The target is a SpaA-like prealbumin fold domain-containing protein from Streptomyces: MTPTTGSLTLDKTDAKNGRPLAGAVFELWRESNDVPGLQTTGADPDTLTDAGCSTDGAGQCAFDDLPLGEYYLREIAVPEGYVLPANPVSGPFEVTEANSSEGVTVELSNKRGEPCKGKDCKDDTHKSTHA

The starting design was a 63-residue minibinder: SRREFFRAVYDRMRREARRRPGGEAFFRRFERRFNLPPANAESFSREALLIILAMFLRRLRAQ

Predicted complex (target, then binder):
């Protein structure tokens, strides 16, 4: 086997109802300074790969051809109507020779923000119309 | 509108890609990774689209 590579697949859902979320945007970082956690700044940060993704209609995105190592996902944008998590970094996820053929699967979720201020959203047709 | 904003961002990425050797191939790989084009346009916030554009331009220029 020439260079062994693996893959990582992200499944993104609504934290409350489990529906898939399209439009979440992630950076993929690789651990490269042997300091636990993701360091994105400073004199010796981890490595931002040139891979990134946004989730599709099934809530998925995938990274293939990853060199073996430890990776972090950093959520940098959320789908419309959702709130960026206070800690947008997930990981480490280890891509190893042992899991390279199956790939690593990551499940993440977002919480929906309040759709607008108070209950006076554009059209609240069902808040008071009932039998 | 978000759809019009998406179109503008998308057209700018495509235009910038055409200006560089290998830029169209890079743009196609980027499209696949970021699930472009527009079946997903309404799911992207304006903020997400600006972030995607910035990522694209930075990486295109680093080619």

The site combined the target's strand residues G23, V25, C53 to D56, Q60, I76 and A77 with loop residues A22, D50, G52, G57 and V78 to E80. The binder laid the end of helix 2 along target G52 to S54, set helix 4 against V25 and I76, and reached E80 from helices 1 and 3.

All structures and outcomes here came from computation, and no affinity was measured. Each trial mutated the binder and was compared with the reference, meaning the best design up to then.

The first trial was P37N, at a loop proline with no steady target contact. Given this mutation, the variant was expected to bind far more strongly than the start, and it became the reference. The asparagine made no steady contact either, so any explanation is indirect. Removing proline's backbone constraint may have let the neighbouring interface residues settle better.

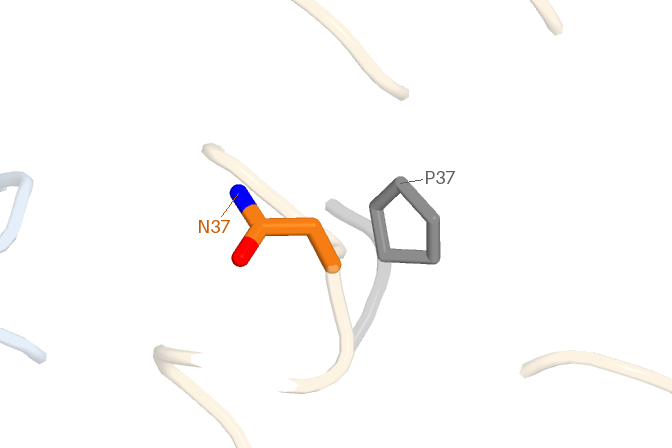
P37N, with no target residue close enough to draw; close-ups show old side chains in gray, new ones in orange and target residues in blue. Here and below, any dashes link polar atoms that lie close in one sampled model; some don't hold up in repeat predictions, and the text doesn't count them.

Next came S43T in helix 3, where the serine packed against target A22. Introducing it sharply decreased the predicted affinity. The threonine still touched A22 and made a backbone hydrogen bond with target E80, so the contacts didn't explain the drop. Its branched side chain may have sat poorly in this short helix.

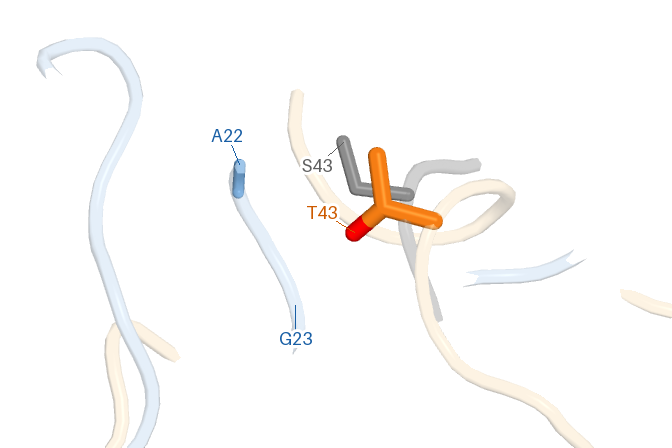
S43T with target A22 and G23.

F34Y added a hydroxyl to a helix 2 ring that lay over target V25, G52, C53 and S54, while its backbone hydrogen-bonded to S54. For this variant, predicted binding was on par with the reference's, so it wasn't kept. Tyrosine preserved all those contacts, suggesting room for the hydroxyl but little use for it. Elsewhere, binder R33 gained a hydrogen bond to the backbone of target A51, and binder R59 lost one to that of D50.

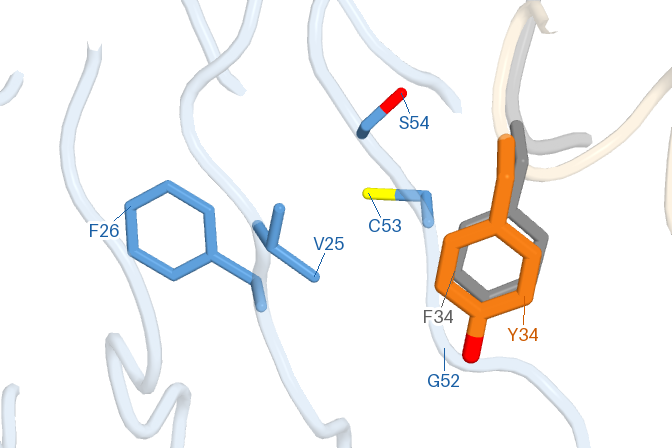
F34Y with target V25, F26 and G52 to S54.

N40F replaced a helix 3 asparagine that only grazed target A22, D56 and G57. With it swapped in, the binder was modelled to bind much like the reference, which stayed. The ring settled against D56 and G57, but that extra contact apparently brought little net benefit.

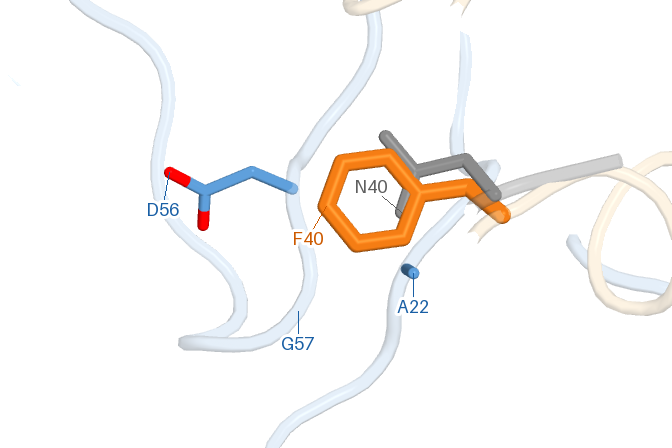
N40F with target A22, D56 and G57.

F34M returned to the ring covering target V25 and G52 to S54. The variant was expected to equal the reference and wasn't adopted. Methionine kept G52, C53 and the backbone bond to S54, but no longer packed on V25 or S54. Binder R33, N40 and I51 picked up contacts with target A51, T55 and A77 respectively, while R59 lost its bond to D50. A flexible hydrophobic side chain could apparently stand in for the ring.

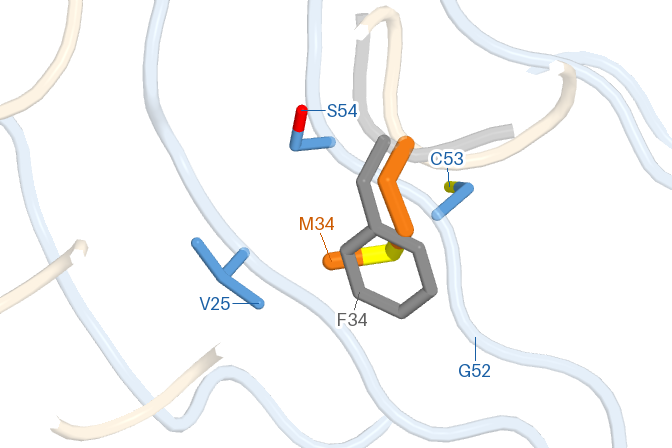
F34M with target V25 and G52 to S54.

R2K/I51W/I52V changed an arginine resting on target E80 and two helix 4 isoleucines, which touched target I76 and V25 respectively. Introducing the three greatly lowered the predicted affinity. The lysine hardly reached E80, while W51 and V52 kept their partners. A looser hold on E80 or a poorer fit of helix 4 could have been responsible, but the trial couldn't separate them.

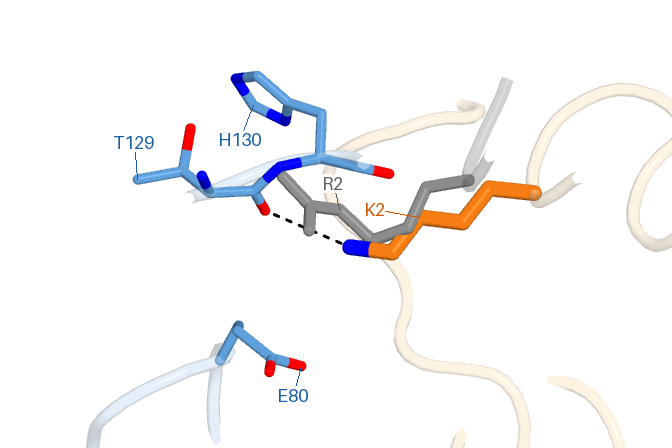
R2K with target E80, T129 and H130.

F44Y altered a loop phenylalanine packed against target G23 and S54. For this variant, predicted binding was much weaker than the reference's. The tyrosine only brushed those residues. Glycine has no side chain, so a ring can lie close to the backbone there, and the added hydroxyl probably spoiled that close fit.

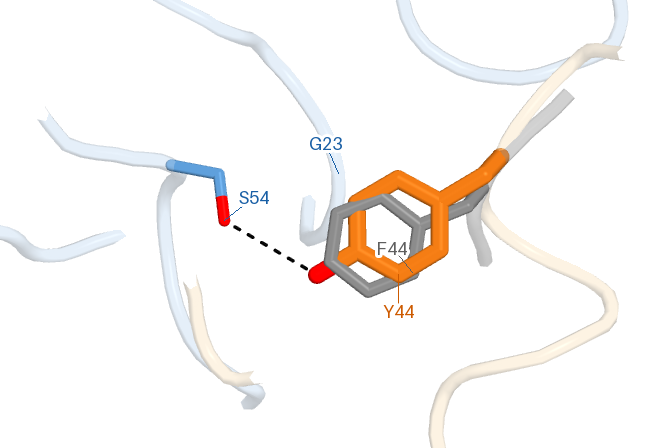
F44Y with target G23 and S54.

F26L/R33D/F34Y was confined to helix 2. Binder F26 had no steady target contact, R33 made a backbone-to-backbone hydrogen bond with target S54, and F34 covered V25 and G52 to S54. With these swapped in, the design was predicted to be a stronger binder and became the reference. The contacts at all three positions stayed the same, leaving the gain unexplained. Since F34Y alone had been neutral, F26L, R33D or the combination presumably mattered.

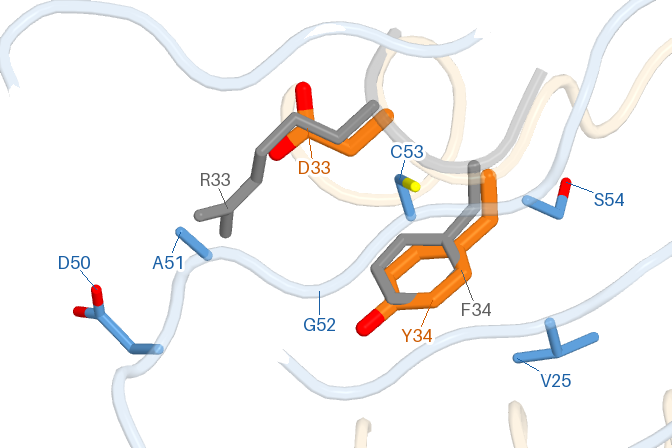
F34Y and R33D with target V25 and D50 to S54.

E31A removed a helix 2 glutamate that had no steady contact with the target. The variant was expected to match the reference, so E31 stayed. Alanine made no contact either, consistent with a position that contributed little to the interface.

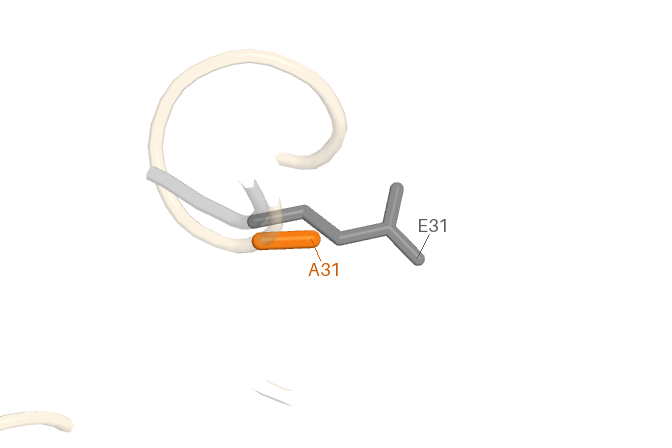
E31A, with no target residue close enough to draw.

S45D changed a loop serine that lightly touched target V78 and E80. Introducing it cut the predicted affinity steeply. The aspartate sat close to E80, and repulsion between the two negative charges was the likely cause.

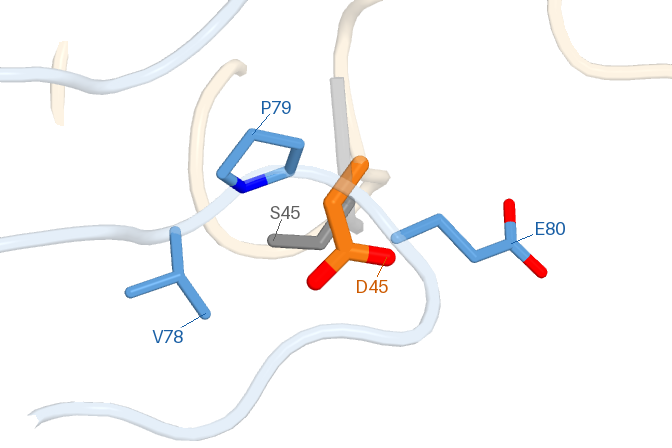
S45D with target V78, P79 and E80.

D33R/Y34P/E47R altered both helix 2 residues bonded to target S54, including the ring over V25, plus a helix 4 glutamate with no steady contact. For this variant, binding was expected to be far weaker, and no reliable bound arrangement emerged. Proline was a plausible culprit, since it lacks a backbone NH and disrupts helices, but it was never tested alone.

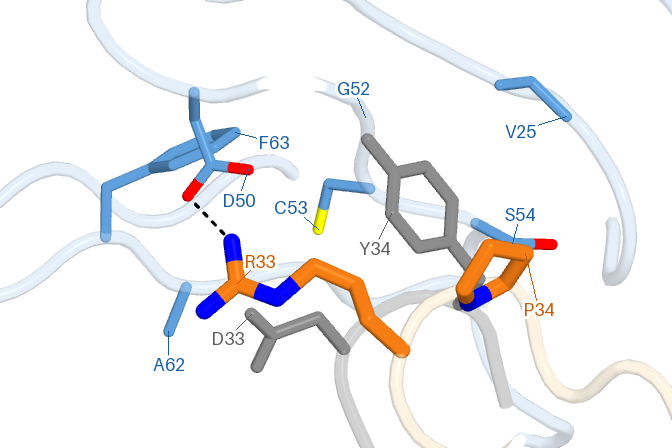
Y34P and D33R with target V25, D50, G52 to S54, A62 and F63.

S45A revisited the serine beside target V78 and E80. With alanine swapped in, the binder was modelled to bind about as well as the reference, which was retained. Alanine packed against E80. The serine hydroxyl therefore seemed dispensable, which supported charge as the problem with aspartate.

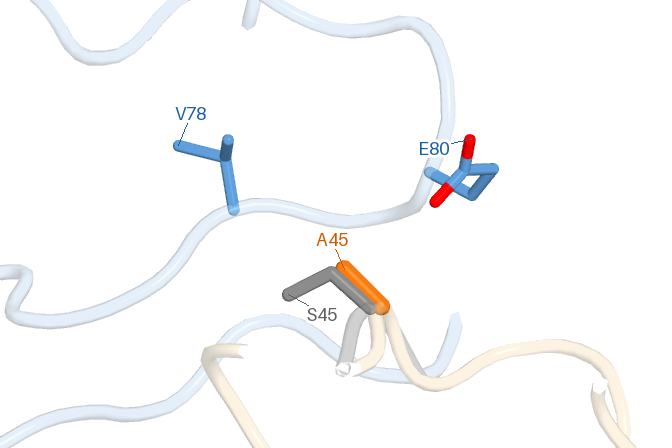
S45A with target V78 and E80.

F44W enlarged the ring lying on target G23 and S54. Given this mutation, the variant was expected to fall far short of the reference in binding. It couldn't be placed on the target with confidence. Together with F44Y, this suggested a space that fitted phenylalanine and nothing larger.

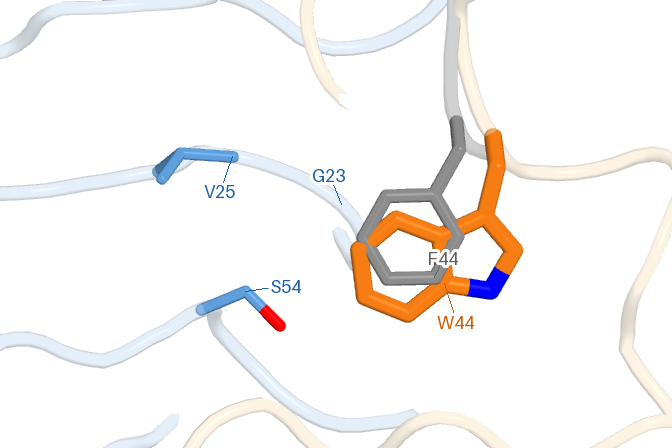
F44W laid onto the earlier design's pose, with target G23, V25 and S54.

A48F replaced a helix 4 alanine in slight contact with target V25 and A77. Introducing it caused a large fall in predicted affinity, again without a trustworthy pose. The alanine's light contact probably reflected a narrow gap, where a phenyl ring would hold the helix away from the target.

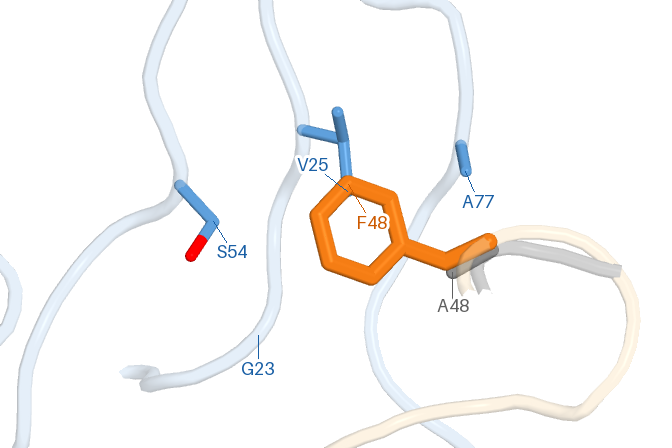
A48F laid onto the earlier design's pose, with target G23, V25, S54 and A77.

R29L removed a helix 2 arginine that formed a salt bridge with target D50 and hydrogen-bonded to its backbone. For this variant, predicted binding was weaker than the reference's. Leucine made no steady contact, and the salt bridge between binder R2 and target E80 also disappeared. Losing charge pairing at both acidic residues likely accounted for the decline.

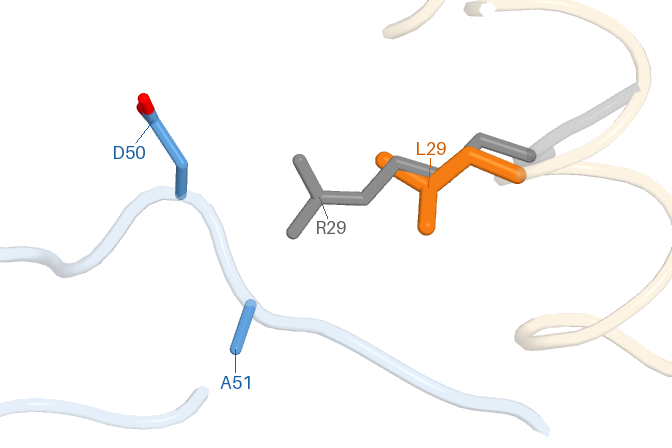
R29L with target D50 and A51.

N40L went back to the asparagine skimming target A22, D56 and G57. With leucine swapped in, the design was predicted to bind more strongly and became the reference. Leucine packed on A22 and D56, whereas phenylalanine had reached D56 and G57. Hydrophobic contact with A22 may have made the difference, although the two were tested on different references.

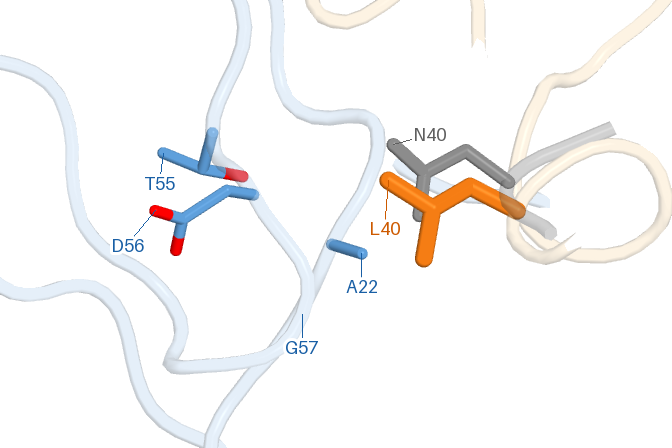
N40L with target A22 and T55 to G57.

I51L rearranged the helix 4 side chain resting on target I76. The variant was expected to equal the reference in binding, so isoleucine stayed. Leucine also packed on I76, suggesting that this exposed hydrophobic contact accepted either shape.

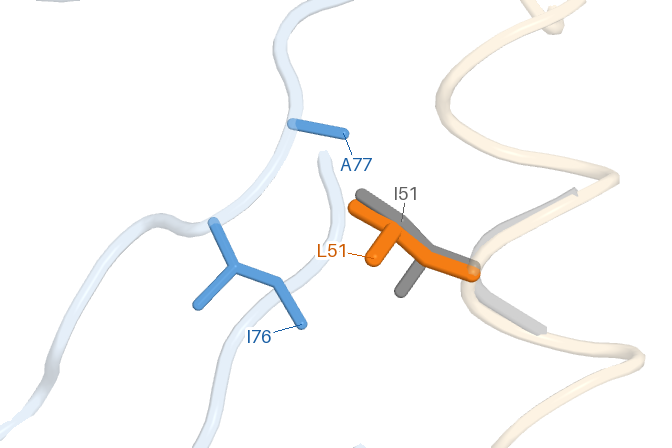
I51L with target I76 and A77.

Y34H replaced the tyrosine covering target V25 and G52 to S54. Introducing it strongly decreased the predicted affinity. The binder adopted a different pose, with histidine hydrogen-bonding to target S54 and the T55 backbone and packing on S54 and D56. Because methionine had been tolerated, the trouble was probably histidine's polarity over a patch that suited hydrophobic side chains.

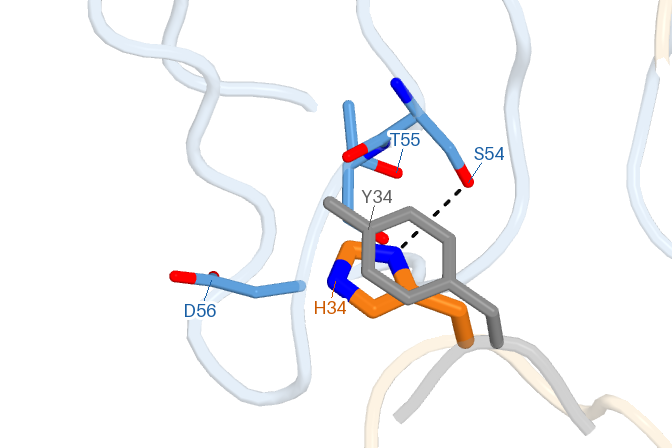
Y34H with target S54, T55 and D56, the old binder laid onto the new pose.

R2Y/Y34H/R46P changed the arginine salt-bridged to target E80, the same tyrosine over V25 and G52 to S54, and a helix 4 arginine that just reached E80. For this variant, binding was expected to be far weaker than the reference's. Y2 hydrogen-bonded to E80 without a charge pair, and P46 made no steady contact. H34 touched target G52 to S54 but missed V25, and binder M55 lost target I76. Y34H alone had caused a large drop, so the cost of the other two remained unclear.

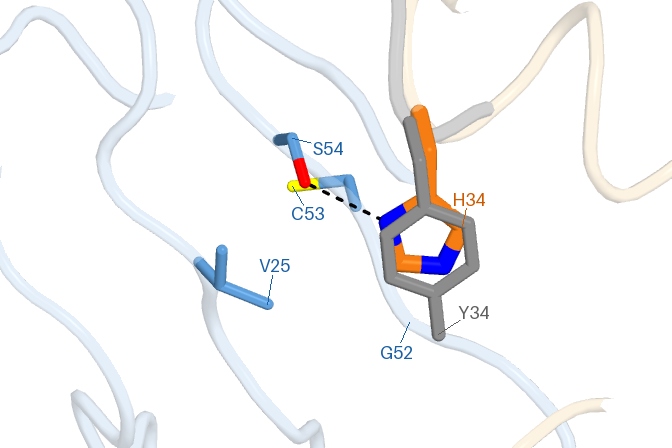
Y34H with target V25 and G52 to S54.

The best design overall was F26L/R33D/F34Y/P37N/N40L, with a confidently modelled interface and far stronger predicted binding than the start: SRREFFRAVYDRMRREARRRPGGEALFRRFERDYNLNPALAESFSREALLIILAMFLRRLRAQ

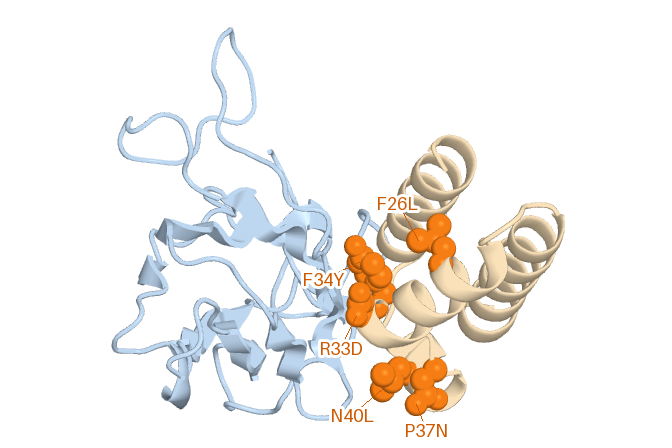
The final complex, with the target pale blue, the binder pale orange and the side chains that differ from the start as orange spheres.

For this target, the predictions favored backbone hydrogen bonds from binder positions 33 to 35 to target S54, surrounded by closely fitted hydrophobic side chains. Position 34 suited phenylalanine, tyrosine or methionine over G52 and C53. Position 44 needed phenylalanine against G23 and S54, and position 40 did best with leucine against A22. On helix 4, I51 (or leucine) and M55 covered target I76, I52 met V25, and position 48 needed to stay small.

Around that core, the predictions favored R29 near target D50, serine at 43 and a small neutral residue at 45. The best design also kept R2 on target E80 and R59 on D50, though neither was mutated alone. Asparagine beat proline at 37 without touching the target, so the supporting loop deserved attention too. The things to avoid were larger rings at 44, bulk at 48, threonine at 43, a negative charge beside target E80, and histidine or probably proline at 34.